# Fitting an antibody to a Tolypothrix toxin

Charged and polar side chains give up water when a binder covers them, and need suitable partners in return. This site on a toxin from Tolypothrix bouteillei VB521301 poses that problem, mixing acids, bases and amides across helices, strands and loops. Both the structures and the verdicts on binding here are computed, not measured.

The target sequence: MSSNESETNNVEPPEVKLTAPNLSDSEKTEESTIDIDLSEKWLVVAKNRRVYREWEALTNRYPQNCYRCYQDLCTSPTTRKQGCVFPLKGKAYKGVWEYEVASGDRVYYIPNTEKLKVIIYYAGKHISPAPKP

The starting antibody Fv: VH: EVQLQESGPSLVKPSQTLSLTCSVTGDSIEDNEWSWIRKFPGNKLEYMGYIDTDGDASYHPSLKSRISITRDTSKNQHYLQLSSVTTEDTATYYCANDSLDYWGEGTLVTVSA VL: DIVLTQSPATLSVTPGDSVSLSCRASQSVTWYLHWYQQKSHESPRLLIKYINELESGIPSRFSGSGSGTDFTLSINSVETEDFGMYFCQQPHKPPSTFGGGTKLEIK

In silico complex, binder last:
């Protein structure tokens, strides 16, 4: 009786692991040219299934840009790229980073350097003020 | 629309400190990151550094020992200081936002005895 | 530092010609490559971000291509207003760097 409830009461992990977006041959441009300053790879996850679906929708609109975003988050999520990838300002955004996927679209994430893990909590249209985690 | 304007002396003597002001209109300087760039004779551009929204600056490693970027949010201005200048610091100096899509008009600074 | 090498240094053309300007990086900048135009006595103007994304208000005769270390700015049918300097820029790794520029001039 209790063993059945433990299986039915097991909540799926709130986080969803991302994998590299699939690209056609014409969309691949940089497979062998990733510049990695660190030898370690970061685990990239969406905060929950809703964010994962938003990420997948963004990937369908911008497959090359999201492939690049995924690679950057896996390899250098705490490396500022001038005007493109940067930590947010303000108390509400401590530890939060912004990634510009396209002129009108953003990914917001929180890197954890101790766990080598990136949690994406927003993917979609650029909104102001930036989404809070 | 954001507008930026550099000001300061156009002539500085060797060994002195070059000091420039960037005046910003159309935005509050505490809401963005702001950069200094210079263009040498011969058209070489050098990114010098930036000041972030917390007022902390980061600099090009070759300049780190003699550069300072600061701000005064009450005047909506940020500042460049470059100490111990030589004739090789002669350049047109620009301020810009850090994404480099808004630039000031630039000011030529000549370092000469 | 990542060195960006632009070629040719000078490109002399007649209005209506189509041209290509090269930018080569000393190591991969992935897609973090931007293009700027600077006319005489003006400040630099951002043309293209992320290799091939035209900024708002930039004419469609401008385009960008490339990947990793090898990038091209193309101008289809040069107009008289296009003459000036063109710079590539990488924001990928600190310090951010610029190419040495290509001067596009009237023949």
């Amino acid at each position: 009786m209790s063993s059945n409830e433990s299986e039915t009461n097991n909540v799926e992990p709130p986080e969803v692991k991302l994998t590299a977006p699939n690209l056609s041959d014409s969309e691949k441009t940089e497979e062998s040219t990733i510049d990695i300053d660190l030898s370690e790879k970061w685990l990239v996850v969406a905060k929950n299934r809703r964010v994962y679906r938003e990420w997948e929708a963004l990937t369908n609109r911008y497959p090359q840009n999201c492939y690049r975003c995924y690679q950057d988050l896996c390899t250098s999520p705490t490396t500022r790229k001038q005007g493109c990838v940067f930590p947010l300002k303000g108390k509400a955004y401590k530890g939060v980073w912004e990634y510009e996927v396209a002129s009108g679209d953003r990914v917001y994430y929180i890197p954890n350097t101790e766990k080598l893990k990136v949690i994406i909590y927003y993917a979609g249209k650029h909104i102001s003020p930036a989404p809070k985690p | 629309e954001v507008q930026l304007q550099e000001s300061g002396p156009s002539l500085v003597k060797p060994s002195q400190t070059l000091s420039l002001t960037c005046s910003v209109t159309g935005d509050s300087i505490e809401d963005n990151e702001w950069s200094w760039i210079r263009k040498f004779p011969g058209n070489k551009l050098e990114y010098m550094g930036y000041i972030d929204t917390d007022g902390d600056a980061s600099y090009h490693p070759s300049l780190k020992s003699r550069i300072s970027i600061t701000r005064d949010t009450s005047k909506n201005q940020h500042y460049l200081q470059l100490s111990s200048v030589t004739t090789e610091d002669t350049a047109t100096y620009y301020c810009a936002n850090d994404s480099l899509d808004y630039w000031g008009e630039g000011t030529l600074v000549t370092v000469s005895a | 530092d990542i060195v960006l090498t632009q070629s040719p240094a000078t490109l002399s053309v007649t209005p209506g010609d189509s041209v290509s300007l090269s930018c080569r990086a000393s190591q991969s900048v992935t897609w973090y490559l931007h293009w700027y135009q600077q006319k005489s006595h003006e400040s630099p103007r951002l043309l293209i971000k992320y290799i091939n994304e035209l900024e708002s208000g930039i004419p469609s005769r401008f385009s960008g291509s490339g990947s990793g270390t090898d990038f091209t700015l193309s101008i289809n049918s040069v107009e008289t207003e296009d003459f000036g300097m063109y710079f590539c820029q990488q924001p990928h790794k600190p310090p951010s760097t610029f190419g040495g520029g290509t001067k596009l001039e009237i023949k």

Numbering runs sequentially along each chain. Antibody residues are marked heavy or light; all others are the target's. Each step mutates the template, the best design so far.

## Heavy D31N

Is binding preserved, improved or reduced following heavy D31N? It is predicted to be preserved. Neither acid nor amide at this CDR-H1 position touches the target steadily. Elsewhere, heavy D54 meets K89 and light E53 pairs with R68, without evident benefit. The template stays.

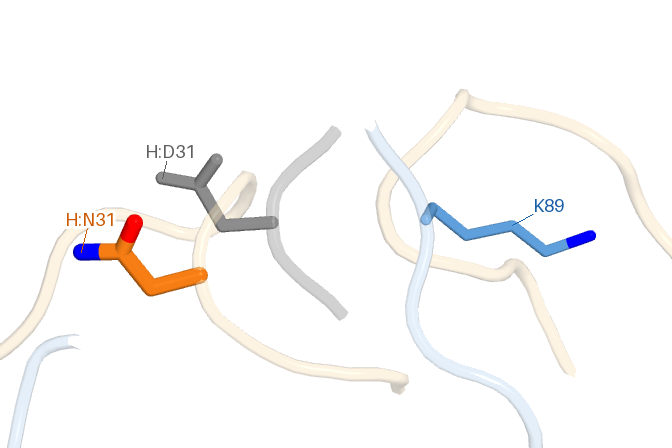
Heavy D31N near target K89, with the old side chain gray, the new one orange and target residues blue. Here and below, any dashes link polar atoms that lie close in one sampled model; the text goes by what most predictions agree on, which may be fewer bonds.

## Heavy A57T/light S96A

Is binding diminished in the heavy A57T/light S96A variant? No, it is modelled as undiminished. Heavy 57, in CDR-H2, makes no lasting contact either way. In CDR-L3, alanine removes light S96's hydrogen bond to Q82, which may therefore be dispensable. Neither mutation is kept.

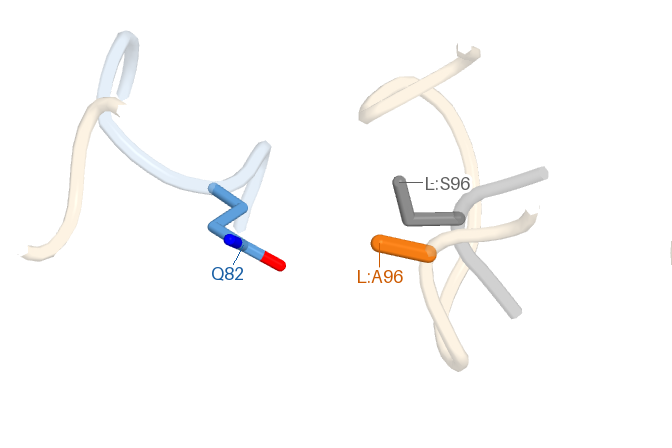
Light S96A beside target Q82.

## Heavy Y50E

Imagine the template with only heavy Y50E. How would its affinity compare? Predicted affinity is roughly unchanged. The CDR-H2 tyrosine lies against R80. Glutamate might seem a natural partner for arginine, but it only grazes R80, and heavy D98 loses its own salt bridge there. The tyrosine stays.

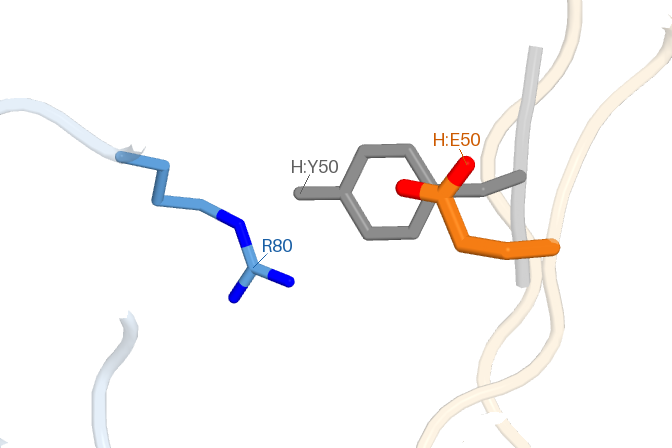
Heavy Y50E beside target R80.

## Heavy A57T/light P91T

Does heavy A57T/light P91T improve binding? No, it is computed to be roughly neutral. Heavy 57 again makes no steady contact. Threonine at light 91, in CDR-L3, still rests against Q82 but loses proline's backbone-to-backbone hydrogen bond. The antibody repositions, giving up hydrogen bonds to Y99 and E100 while gaining contacts with Q71 and R68, perhaps an even trade. The template stands.

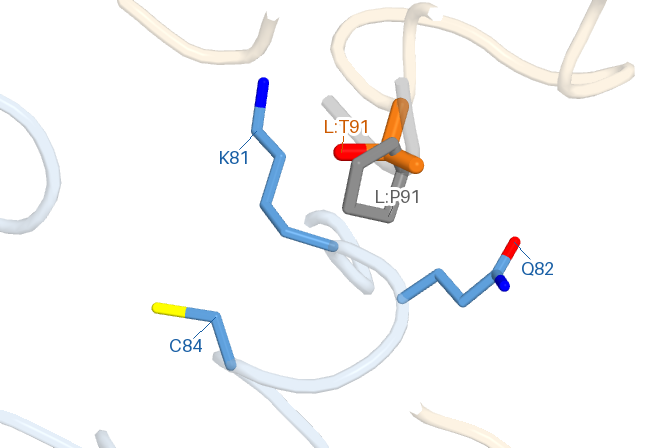
Light P91T with target K81, Q82 and C84.

## Light K93Y/S96D

Would light K93Y/S96D count as affinity-maturing? No, it severely erodes predicted affinity and is discarded. In the template's CDR-L3, light K93 has no steady partner and light S96 hydrogen-bonds to Q82. The variant cannot be placed reliably, so contacts offer no explanation. Since alanine was tolerated at light 96, burying a charge there may be the trouble, but light K93Y could also contribute.

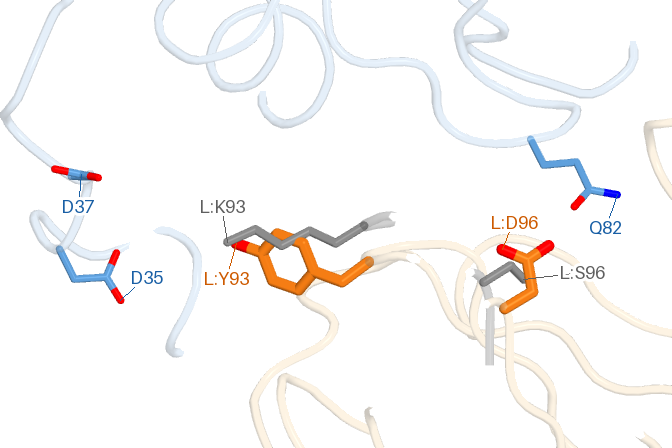
Light S96D and K93Y with target D35, D37 and Q82.

## Heavy T53S

Is a colleague right that heavy T53S binds more poorly than the template? No, it is predicted to bind more strongly, and becomes the template. Removing a methyl group in CDR-H2 loosens this residue's contact with K89, while neighboring heavy D54 comes against that lysine. The smaller side chain may help the loop settle, but the heavy D54 contact also appeared in neutral steps, so contacts alone do not explain the gain.

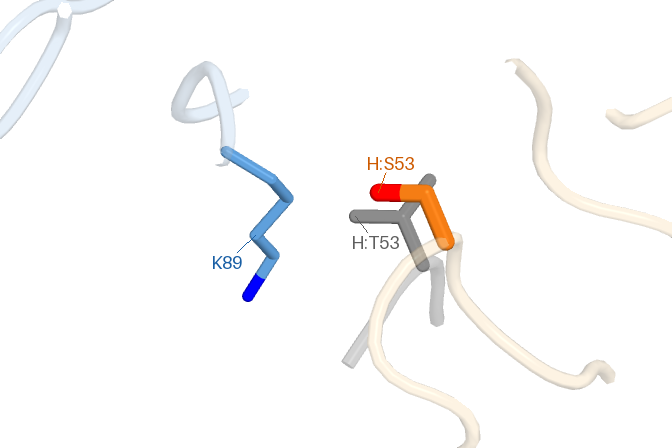
Heavy T53S beside target K89.

## Light S96A

Does light S96A alone preserve, improve or reduce binding? The prediction is that it preserves it. The hydrogen bond to Q82 again dwindles to a faint touch, and this isolated test suggests that the hydroxyl contributes little. The serine remains.

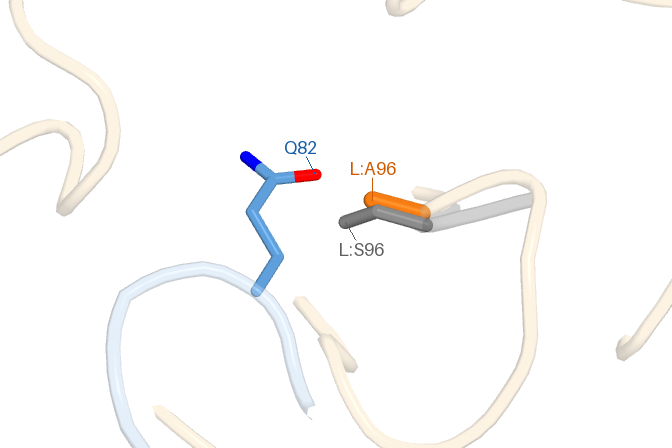
Light S96A beside target Q82.

## Heavy N32S/light P94L

Does binding fall with heavy N32S/light P94L? No, it is expected to hold steady. Heavy 32, in CDR-H1, has no stable contact before or after. In CDR-L3, light P94 brushes R80, and leucine brushes Q82 as well. Light P91 gains contact with C84, while light Y32 loses its packing against D72. The pair is not adopted.

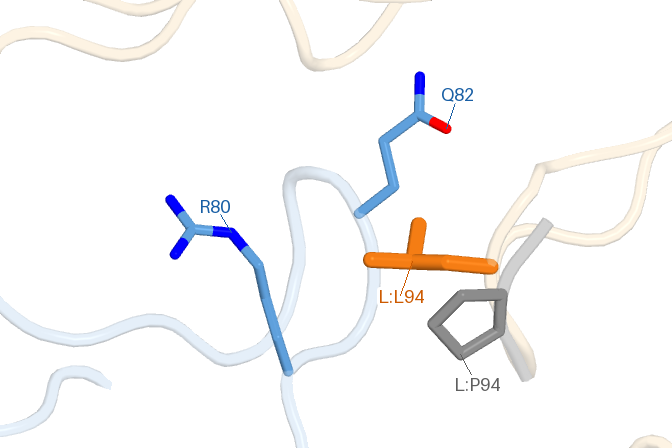
Light P94L with target R80 and Q82.

## Light I51V/P91N

Suppose a design differs from the template only by light I51V/P91N. How does it compare? Its predicted affinity is far lower, and it is rejected. Light I51, in CDR-L2, has no steady target contact, whereas light P91 holds Q82 through packing and a backbone hydrogen bond. The variant yields no trustworthy complex. Asparagine may unsettle CDR-L3, though the two mutations cannot be separated.

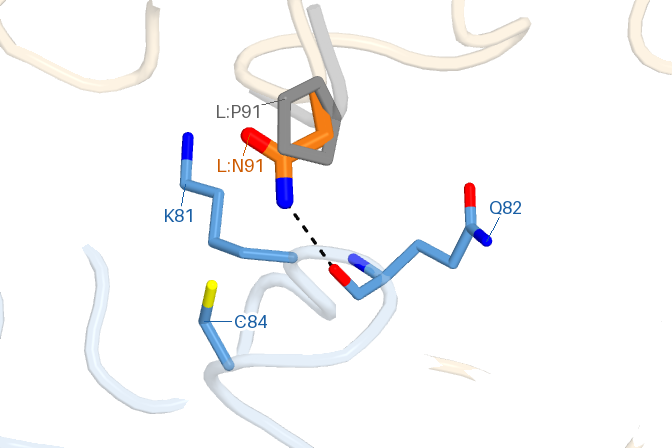
Light P91N with target K81, Q82 and C84.

## Heavy Y50F/D52H

Does heavy Y50F/D52H improve binding? No, the modelled effect is about neutral. In CDR-H2, phenylalanine keeps the R80 contact and adds F86. Histidine gives up aspartate's salt bridge to K89 and only skims F86, P87 and L88. The antibody shifts, losing salt bridges to R80 and E100 but gaining hydrogen bonds to R80 and S128, which may compensate. The template is unchanged.

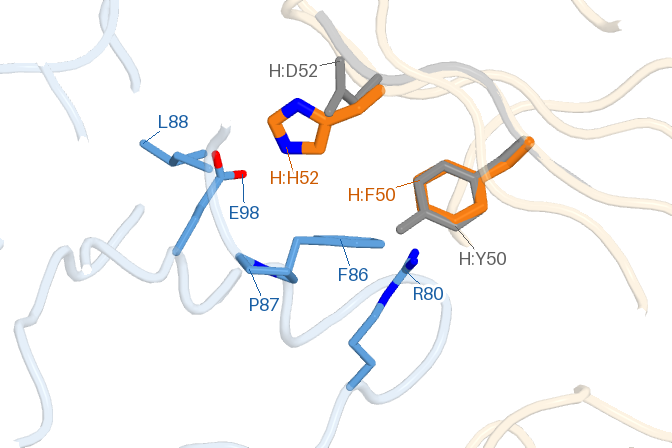
Heavy D52H and Y50F with target R80, F86, P87, L88 and E98, the old binder overlaid on the new pose.

## Heavy D52Y/light H92E

Would heavy D52Y/light H92E mature affinity? No, computed affinity declines, so both are dropped. Tyrosine at heavy 52 trades the K89 salt bridge for a hydrogen bond to R80 and packing against P87 and K89, while heavy D56 takes over the bridge. In CDR-L3, glutamate still touches K81 but loses light H92's hydrogen bonds to it, forming no salt bridge. That loss is a plausible cause, though not an isolated one.

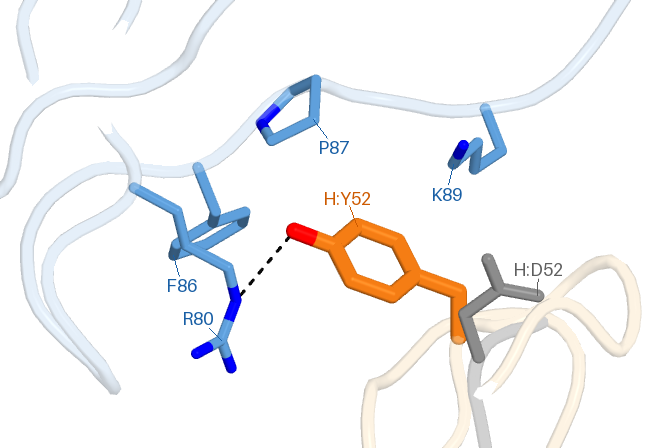
Heavy D52Y with target R80, F86, P87 and K89.

## Heavy S53G/L100F

A colleague thinks heavy S53G/L100F weakens binding. Is that so? No, predicted binding is comparable. Glycine surrenders serine's faint contact with K89. In CDR-H3, phenylalanine presses against Q82, which leucine only grazes in this template, and light Q89 gains a hydrogen bond to Q82. There seems to be room for a ring, but the pair is not kept.

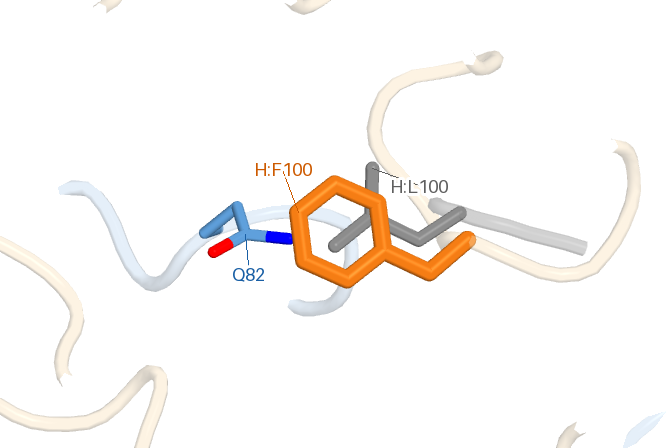
Heavy L100F beside target Q82.

## Heavy D54Y/light P91N

Is binding preserved, improved or reduced following heavy D54Y/light P91N? Reduced, by prediction, so the template stays. Tyrosine in CDR-H2 keeps the K89 contact but removes a complementary charge. Asparagine hydrogen-bonds to Q82's backbone but lacks proline's packing. Despite new polar contacts elsewhere, heavy D98 loses its bonds to R80 and G83, and light K49 its bridge to E100. Both variants containing light P91N fare badly, which casts suspicion on it without isolating it.

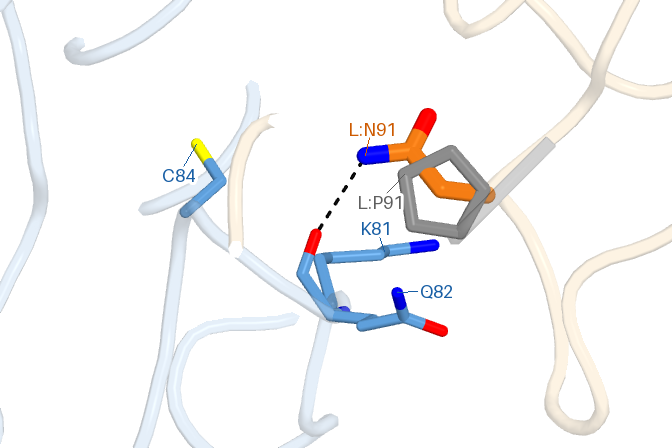
Light P91N with target K81, Q82 and C84.

## Heavy S99V/light K49S

Is binding diminished by heavy S99V/light K49S? Yes, predicted binding drops sharply, and both are discarded. The template's heavy S99, in CDR-H3, skims G83, and framework light K49 forms a salt bridge with E100. No dependable complex emerges for the variant. Valine may crowd G83, or serine may leave E100 without a countercharge, although a neutral variant also lost that bridge.

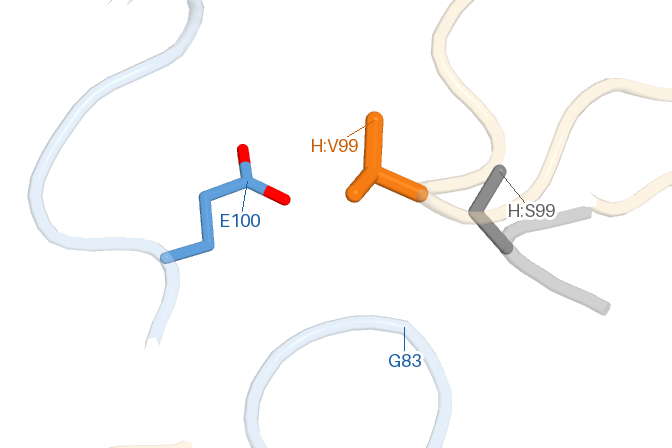
Heavy S99V with target G83 and E100.

## Heavy E33Y/light P94L

Picture the template with heavy E33Y/light P94L. How would its affinity compare? It is predicted to be higher, and this becomes the template. In CDR-H1, glutamate's salt bridge to R80 gives way to a tyrosine that lies against the arginine and hydrogen-bonds to P87's backbone. Light L94 only brushes R80 and Q82, and light S96 loses its Q82 bond. Light P94L was part of a neutral pair earlier, so the tyrosine is the likelier contributor, though it is never tested alone.

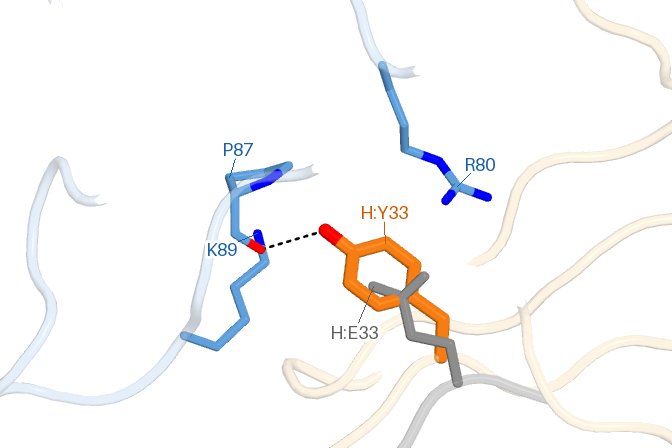
Heavy E33Y with target R80, P87 and K89.

## Heavy N32S/S58Y

Does heavy N32S/S58Y improve binding? No, it is modelled as roughly neutral. Neither the CDR-H1 nor the CDR-H2 position engages the target steadily, before or after. Heavy Y50 gains a hydrogen bond to R80 and heavy D52 touches K89, while heavy S99 loses contact with G83. The template is retained.

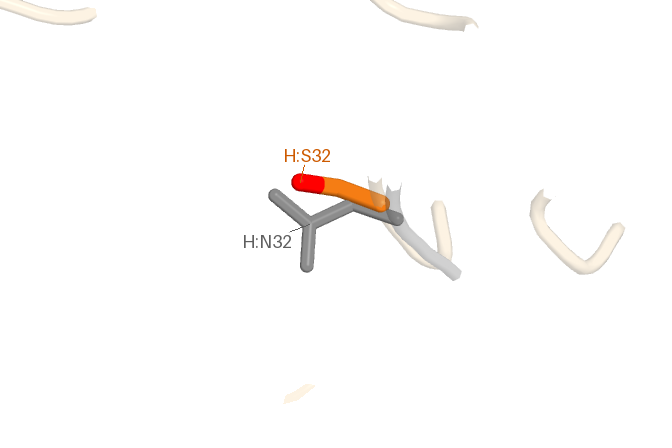
Heavy N32S, with no target residue close enough to draw.

## What this target wants

The best design carries heavy E33Y/T53S and light P94L. It has a confidently modelled interface and is predicted to bind far better than the start.

Its sequence: VH: EVQLQESGPSLVKPSQTLSLTCSVTGDSIEDNYWSWIRKFPGNKLEYMGYIDSDGDASYHPSLKSRISITRDTSKNQHYLQLSSVTTEDTATYYCANDSLDYWGEGTLVTVSA VL: DIVLTQSPATLSVTPGDSVSLSCRASQSVTWYLHWYQQKSHESPRLLIKYINELESGIPSRFSGSGSGTDFTLSINSVETEDFGMYFCQQPHKLPSTFGGGTKLEIK

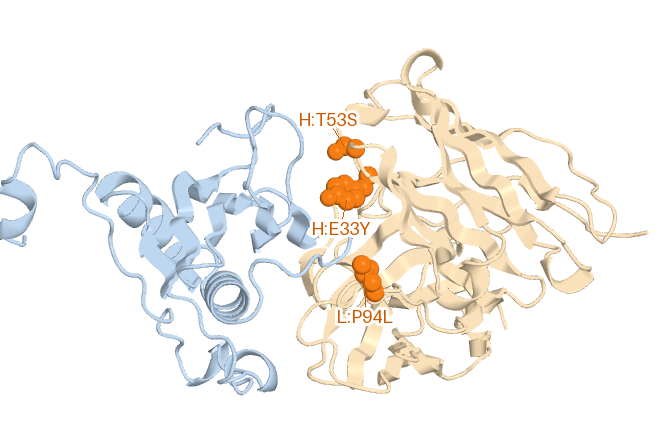
The final complex, with the target pale blue, the binder pale orange and side chains that differ from the start as orange spheres.

The predictions favor surrounding R80 with aromatic rings, heavy Y33 and Y50, plus one acid, heavy D98, which also hydrogen-bonds to Q82 and G83. Near K89, they favor a small serine at heavy 53 beside the acidic heavy D54. Light P91 supplies a compact ring against Q82 and C84, and light H92 a hydrogen-bonding partner for K81.

The best model also sets light W31 against R68 and D72, uses light Y32 to hydrogen-bond to D72 and Y99, and meets E100 with basic light K49 and the hydroxyl of light Y50.

The predictions argue against asparagine at light 91, acids at light 92 or 96, and changing heavy S99 and light K49 together, though each warning rests on paired mutations. They show little reward for mutating heavy 31, 32, 57 or 58, or for adding an acid merely because an arginine lies nearby.